Student: The target is a bacterial VWFA domain-containing protein, possibly just one domain of it: MKTETGTTEIVYILDRSGSMSGLEKDTIGGFNAMVKKEKKTKKKAYVSTILFSDQAEVLHERIPLNKVPVLTEKEYYVCGCTALLDAVGGAVNHIAKIHSRMDPDEVPAKTIFVITTDGMENASKEYSYEDVHRVISKYQEKYKWEFLFIGANIDAAEEAERVGISRERAVNYVQDSIGCANVYEGITNAVCEAMQAPGPEAMRENLTRRKWDKKLRNDFAKRGRN

The starting design is a 92-residue minibinder: SVEKEIEEIEELTEEVIKLLDGVNPIALIEMFSFNLRFRKAVKKGGGKLNKEKLEKIKSLLREAKEKLEKNEDVSKVLKEIDKVIDEIEKEV

Predicted complex (target, then binder):
């Protein structure tokens, strides 16, 4: 007997630093295809989209999934450095504030953050690795929030651990058109499974099985550094 | 009364959040977590909440407020608040 699934809080934290140059169309296309498929689940979800380089820009602030607009080159463009810790810390702060002030019965039962980066942290001014590690660990433990970490040009598992994200939630990709397409396909699978899960425990079990990133892991094993 | 303790805790919580806003983002996030946990516990337990533990949380929030007004570190006080809310949650 299946129970009705709860509302999902989806937070995309997407790298738009200068090293993403040449992948703008792949990112835009991947994001739009992802959202289109997520809409087909017909599950209730809120979407926040944060684009980061030197600073974080909130493109979407908790808009209903069915109202997420098509992303274009007007919104997604590349520039600047990589303020990863400020982007992640700021996003956690923002969602935590909102949830703390909602009617407890209306707080989304499932919260998932998806973080992409193609370089090492190098520009944050507000949050340290220790700060982010502590808050992520707390929300993972107390609220079963989930964090996916997808990286290129770095050791994604090592970077994820520094901020409190399990190595099993981290994956590397080859930074090219094929890798980028695989990233968004994997994210789509992970998020759609999360939305269909009856609760945060089932969401966590789904992510732990790692079906969502199998294609990504296989591609990186073949095309990554040896 | 239990209801009076709850009201005072809610007021103190907002005061502490205001003092942290723009000053200490990590402590602020921890207070957001406490606030949600406390509001869930109140909704679930109501008047059955342990008054002694509510008085302890109130005392810790006053201590945090005083330390913040003196620009002092609150990390230890927030850890104590976390322990007490853990206990309250187990009881509801």
């Amino acid at each position: 007997m299946k129970t009705e699934t709860g509302t999902t809080e989806i937070v995309y934290i997407l790298d738009r630093s200068g090293s993403m140059s040449g992948l703008e169309k792949d990112t835009i296309g991947g994001f739009n295809a992802m959202v289109k498929k997520e809409k087909k689940t017909k599950k209730k979800a809120y979407v926040s989209t944060i684009l980061f380089s030197d600073q974080a820009e909130v493109l979407h602030e908790r808009i209903p999934l069915n109202k997420v607009p098509v992303l274009t080159e007007k919104e997604y463009y590349v520039c600047g450095c990589t303020a990863l810790l400020d982007a992640v810390g700021g996003a956690v702060n923002h969602i935590a504030k909102i949830h703390s002030r909602m009617d407890p019965d209306e707080v989304p039962a499932k919260t998932i953050f998806v973080i992409t980066t193609d370089g090492m942290e190098n520009a944050s001014k507000e949050y340290s690795y220790e700060d982010v590690h502590r808050v992520i660990s707390k929300y993972q433990e107390k609220y079963k929030w989930e964090f996916l970490f997808i990286g290129a040009n770095i050791d994604a598992a090592e970077e994820a651990e520094r901020v409190g994200i399990s190595r099993e939630r981290a994956v590397n990709y080859v930074q090219d058109s094929i890798g980028c397409a695989n990233v968004y396909e994997g994210i789509t699978n992970a998020v759609c499974e999360a939305m269909q899960a009856p609760g945060p425990e089932a969401m966590r079990e789904n992510l732990t099985r790692r079906k969502w990133d199998k294609k990504l892991r296989n591609d990186f094993a073949k095309r990554g550094r040896n | 009364s239990v209801e009076k303790e709850i009201e005072e805790i809610e007021e103190l919580t907002e005061e502490v959040i205001k003092l942290l806003d723009g000053v200490n983002p990590i402590a602020l996030i921890e207070m957001f977590s406490f606030n949600l946990r406390f509001r869930k516990a109140v909704k679930k337990g109501g008047g059955k909440l342990n008054k002694e533990k509510l008085e302890k949380i109130k005392s810790l929030l006053r201590e945090a407020k005083e330390k913040l007004e003196k620009n002092e570190d609150v990390s230890k006080v927030l850890k104590e608040i976390d322990k007490v809310i853990d206990e309250i949650e187990k009881e509801v």

How does it sit?

Tutor: All structures and outcomes here are computational predictions, not measurements. The binder's second helix lies across a mostly helical target surface. Binder I26, I29, F32 and L36 pack against the target around Y127, V135, A96 and H99, respectively, with salt bridges along the edges. Each step is compared with the reference, the best design so far.

Student: Is E30P deleterious to binding?

Tutor: Yes, it is predicted to be severely deleterious. Binder E30 pairs with target R134, whereas the variant finds no reliable placement. Proline removes the charge and probably distorts the main binding helix.

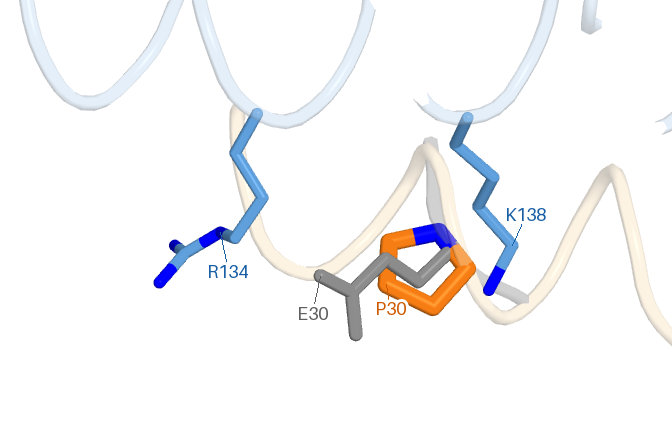
E30P overlaid on the reference pose beside target R134 and K138, with the old side chain gray, the new one orange and target residues blue. Dashes in these pictures mark polar contacts in a single prediction; the text goes by what most predictions agree on, which may be fewer bonds.

Student: Does I26V/F32D gain or lose affinity?

Tutor: It loses a great deal of predicted affinity, and its docking becomes uncertain. Binder I26 packs against target Y127, D131 and V135, and F32 against A96, K97 and S100. Replacing a sheltered ring with a charge is plausibly costly, but neither change is isolated.

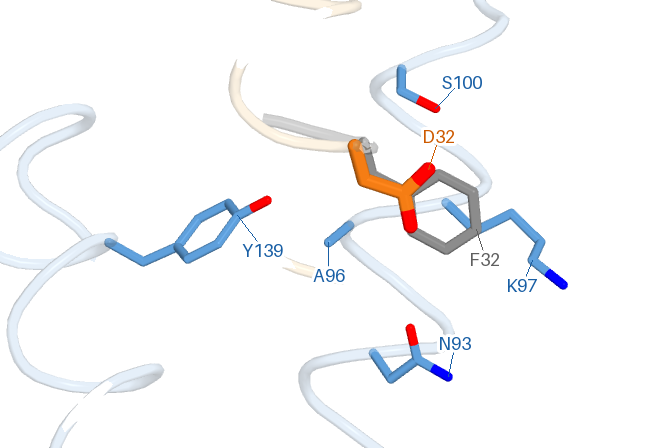
F32D near target A96, K97 and S100.

Student: Which way does affinity move with E14Q/I26L/N35R?

Tutor: Sharply downward in the prediction, with no dependable pose. The changes remove binder E14's charge opposite target R101, reshape position 26, and put a long cation where N35 hydrogen-bonds to target S100's backbone. Any could contribute.

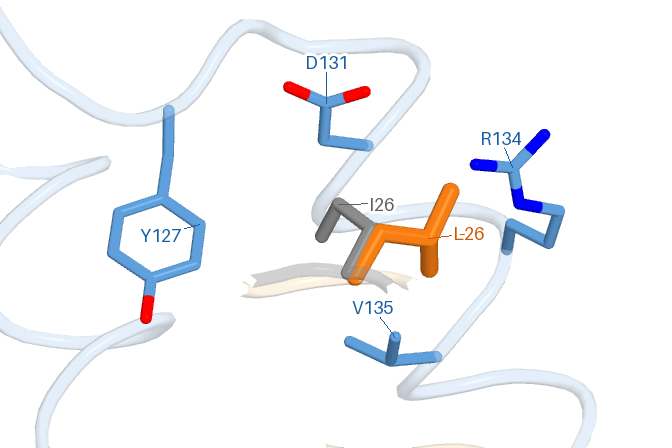
I26L overlaid on the reference pose near target Y127, D131 and V135.

Student: Is L36E/D86E harmful?

Tutor: Yes, predicted binding weakens, and the placement is unclear. Binder L36 rests against target H99, S100 and Y143, where glutamate would probably be poorly hydrated. D86E, in the fourth helix, keeps the charge that pairs with target K142 but alters its reach.

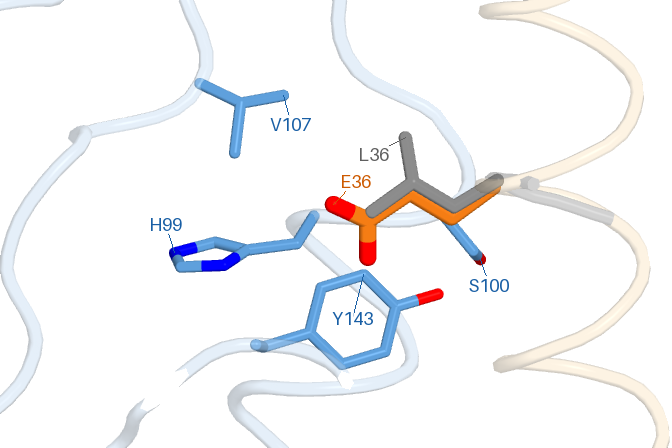
L36E near target H99, S100 and Y143.

Student: Is affinity gained or lost with R39E/D86E?

Tutor: Much is lost, by prediction, and no convincing complex forms. Binder R39 hydrogen-bonds to the backbone of target S100 and M102 and leans on P104. Glutamate cannot donate those bonds, a likely explanation, though D86E may contribute.

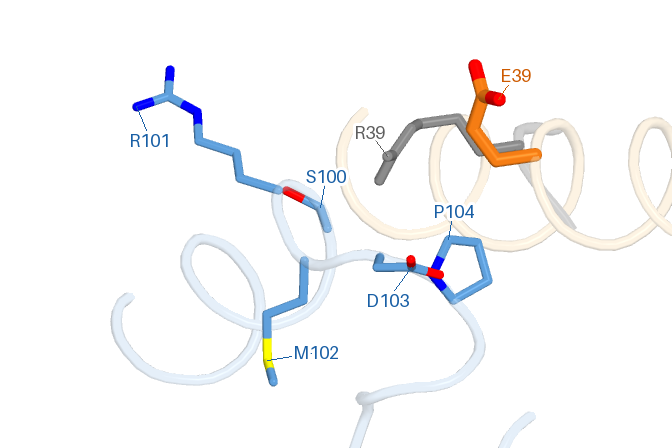
R39E near target S100, M102 and P104.

Student: Where does E14D/F32E take affinity?

Tutor: Downward, as modelled, again without a trustworthy pose. The shorter binder D14 may struggle to reach target R101, while position 32 again trades its ring for an acid. Their effects cannot be separated.

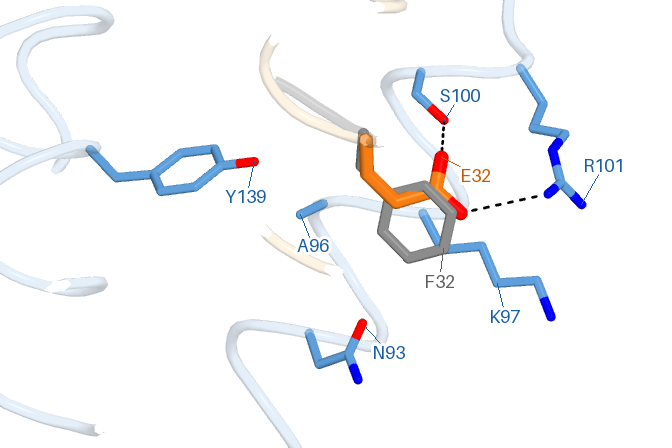
F32E near target A96, K97 and S100.

Student: Is S33G deleterious?

Tutor: No, it is predicted to be strongly advantageous, and it enters the reference. Binder S33 packs against target Y139 and hydrogen-bonds to Y143 through its side chain. Glycine gives these up but keeps the backbone hydrogen bonds to both tyrosines. Although glycine usually destabilizes helices, here it may let the helix settle more comfortably against the rings.

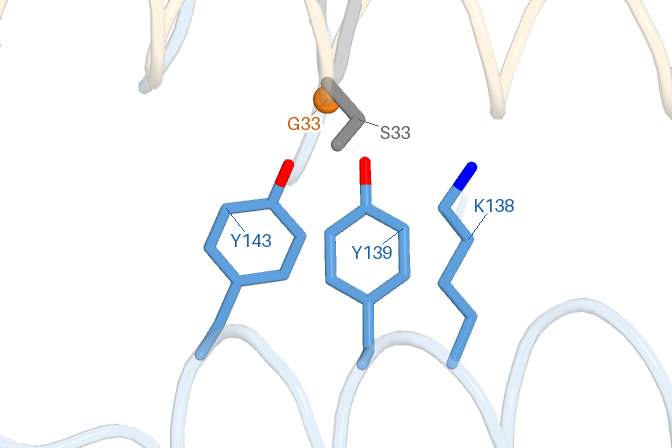
S33G beside target Y139 and Y143.

Student: Does E14Y/N35S/K40N gain or lose?

Tutor: It loses predicted affinity. Binder Y14 abandons the salt bridge to target R101, and S35 merely grazes S100 instead of bonding to its backbone. Position 40 only brushes target P104 either way. Binder L36 also loses S100, and K43 its pairing with D103, suggesting this end of the interface loosens.

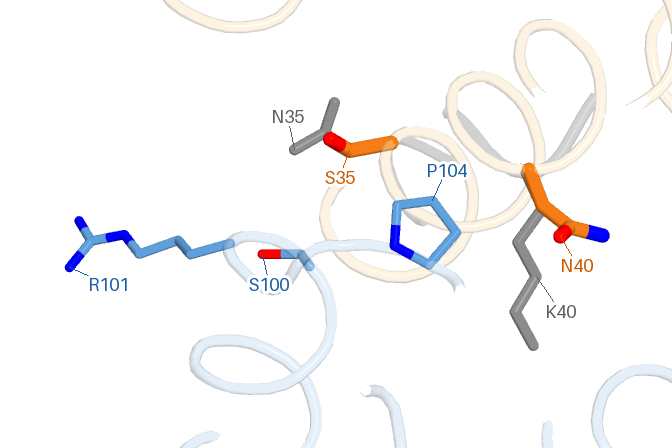
N35S and K40N near target S100, R101 and P104.

Student: Which direction does affinity take with L28E/K79E?

Tutor: Upward in the model, so both changes carry forward. Binder L28 hardly reaches target N93, whereas E28 hydrogen-bonds to it, a natural match for an amide. Binder P25 gains packing against target E126, and I29 against V92. Position 79 stays out of steady contact, though its charge reversal could suit this lysine-rich surface.

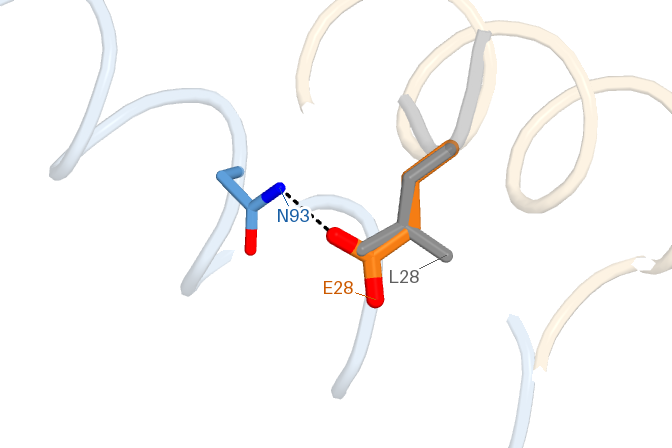
L28E beside target N93.

Student: Does I26M/E28Y/G33E hurt binding?

Tutor: Yes, it is predicted to. Binder M26 retains target D131 but loses Y127 and V135, and Y28 packs against N93 instead of hydrogen-bonding. E33 gains salt bridges to target K138 and K142, yet the backbone bonds from positions 29 and 33 to the tyrosines disappear. The new charge pairs apparently cannot compensate for the disturbed fit.

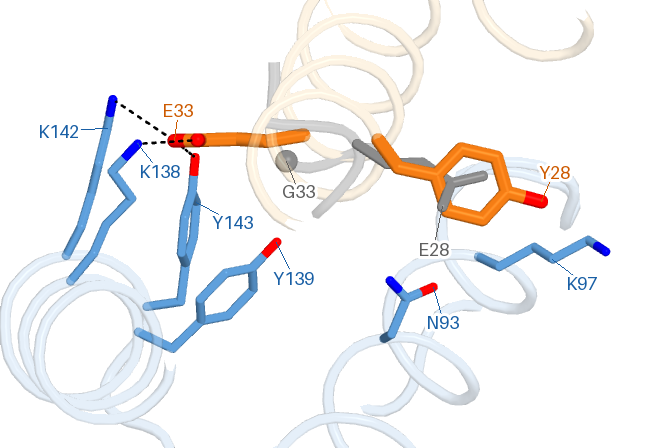
G33E and E28Y near target N93, K138, Y139, K142 and Y143.

Student: Is F32L a gain or a loss?

Tutor: A loss of predicted affinity. Leucine touches the same target residues, A96, K97 and S100, but perhaps covers them less well than a flat ring. Binder D21 and E28 now pair with target K97, E28 lets go of N93, and N35 switches from S100's backbone to its side chain.

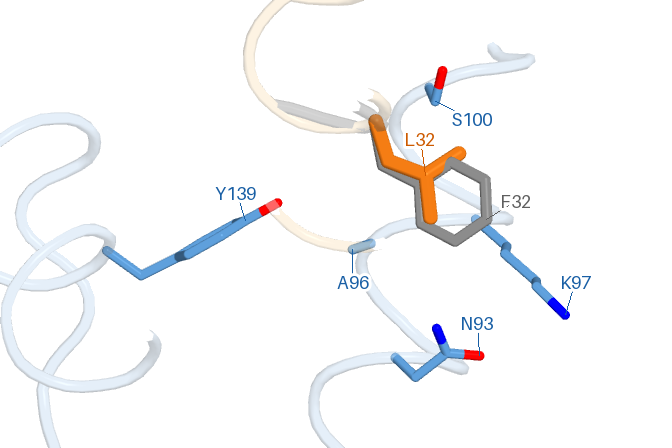
F32L near target A96, K97 and S100.

Student: Which way does E7K/F32L move it?

Tutor: Computed affinity moves downward. Binder position 7 has no lasting target contact with either charge. L32 packs as before, again with the bridges to target K97 gained and the N93 bond lost, so leucine is the likelier cause.

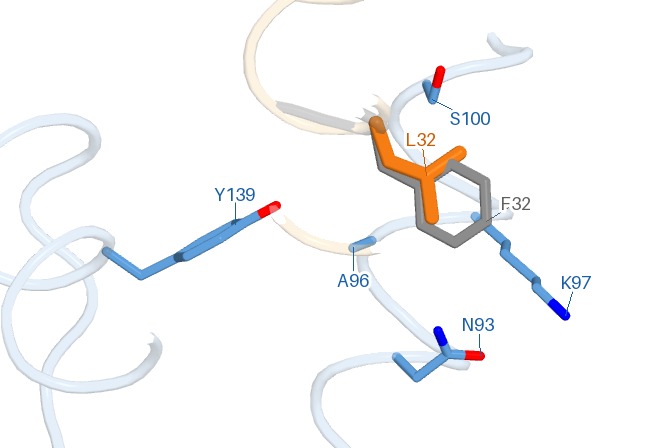
F32L near target N93, A96, K97 and S100.

Student: Is I17L/I26V/I88L deleterious?

Tutor: No, it is predicted to be advantageous and becomes the reference. Binder V26 keeps target D131 but sheds Y127 and V135. Position 17 still only skims target R101, and 88 makes no steady contact. The contacts don't explain the gain. Valine's acceptability here does cast more suspicion on F32D in their earlier pairing.

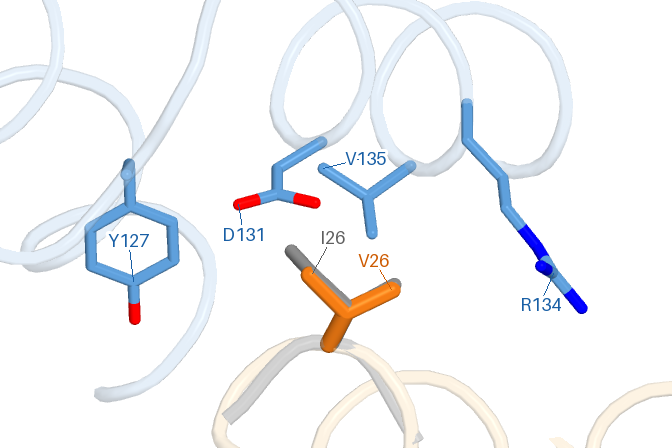
I26V near target Y127, D131 and V135.

Student: On this reference, does F32L gain or lose?

Tutor: It loses predicted affinity again. Its packing partners stay the same and the bridges to target K97 return, while binder E14 parts from target R101.

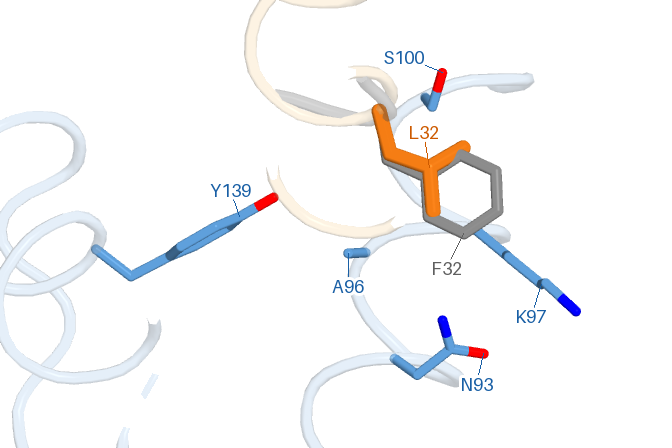
F32L beside target A96, K97 and S100.

Student: And the direction with F32L/E55K?

Tutor: Downward, the prediction says. Binder position 55, in the third helix, makes no stable target contact. L32 brings its usual polar additions with no contact lost, which suggests the ring's own fit matters.

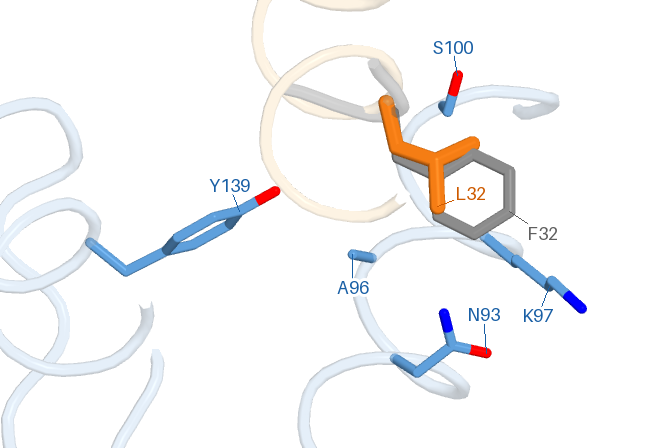
F32L near target A96, K97, S100 and Y139.

Student: Is D21E/E30D detrimental?

Tutor: No, predicted binding improves, and both changes are kept. Binder E30 pairs with target R134 and packs against K138; the shorter D30 pairs with K138 instead. Binder P25's backbone gains a hydrogen bond to target N93. Position 21, in a loop, has no steady contact before or after. The new pairing may seat the helix better, though neither change is isolated.

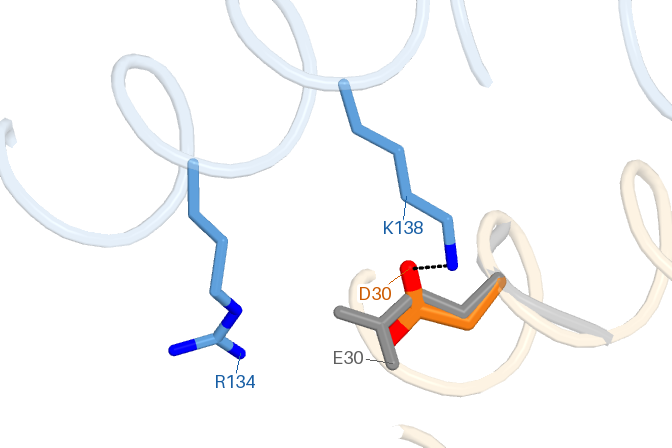
E30D beside target R134 and K138.

Student: Does E28P/D30S gain or lose affinity?

Tutor: It loses heavily in the prediction. Binder P28 drops the hydrogen bond to target N93, and S30 only grazes K138, without a salt bridge. Binder P25, I29 and L36 also lose contacts, although V26 regains target V135. Lost polar anchors and a proline-strained helix could both contribute.

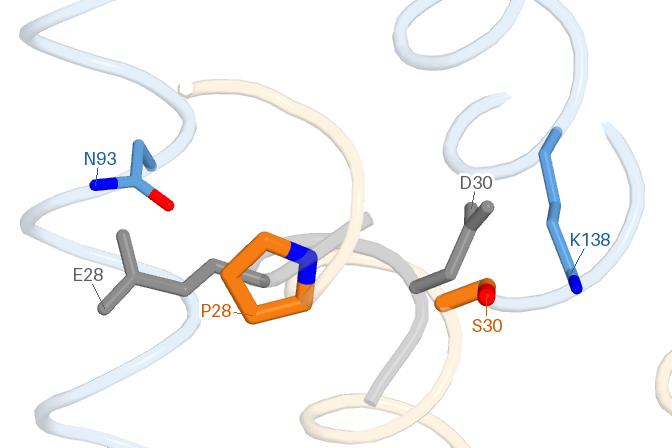
D30S and E28P near target K138 and N93.

Student: Which design is best overall?

Tutor: The one carrying I17L/D21E/I26V/L28E/E30D/S33G/K79E/I88L, predicted to bind far better than the start, with a well-defined interface: SVEKEIEEIEELTEEVLKLLEGVNPVAEIDMFGFNLRFRKAVKKGGGKLNKEKLEKIKSLLREAKEKLEKNEDVSKVLEEIDKVIDELEKEV

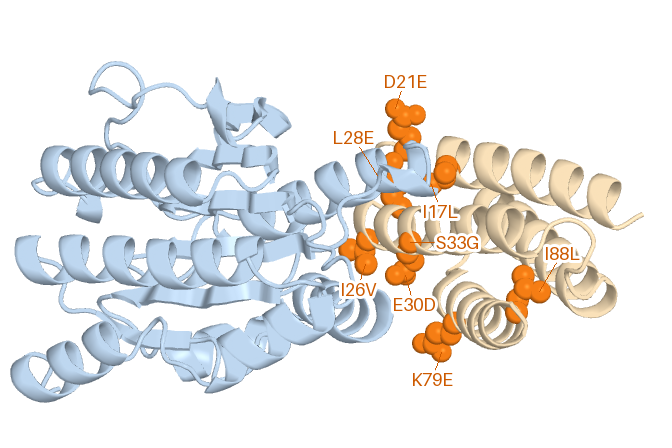
The final complex, with the target pale blue, the binder pale orange and side chains differing from the start as orange spheres.

Student: So what does this target want?

Tutor: The predictions favor an intact second helix with glycine at binder position 33 against target Y139 and Y143, and phenylalanine at 32 over A96, K97 and S100. Those preferences have the clearest support, from single changes. Hydrophobic I29 and L36 complete the center, with valine acceptable at 26.

Around them, the favored design places binder E28 by target N93, D30 and D82 by K138, D86 by K142, and E14 by R101. Binder N35 and R39 donate hydrogen bonds to the target backbone around S100, and K43 meets D103 and D105.

The predictions argue against proline at binder position 28 or 30, leucine at 32, acids at 32, 36 or 39, and bulk at 33, though much of that evidence comes from combined changes. They do not reward extra salt bridges when the central fit suffers.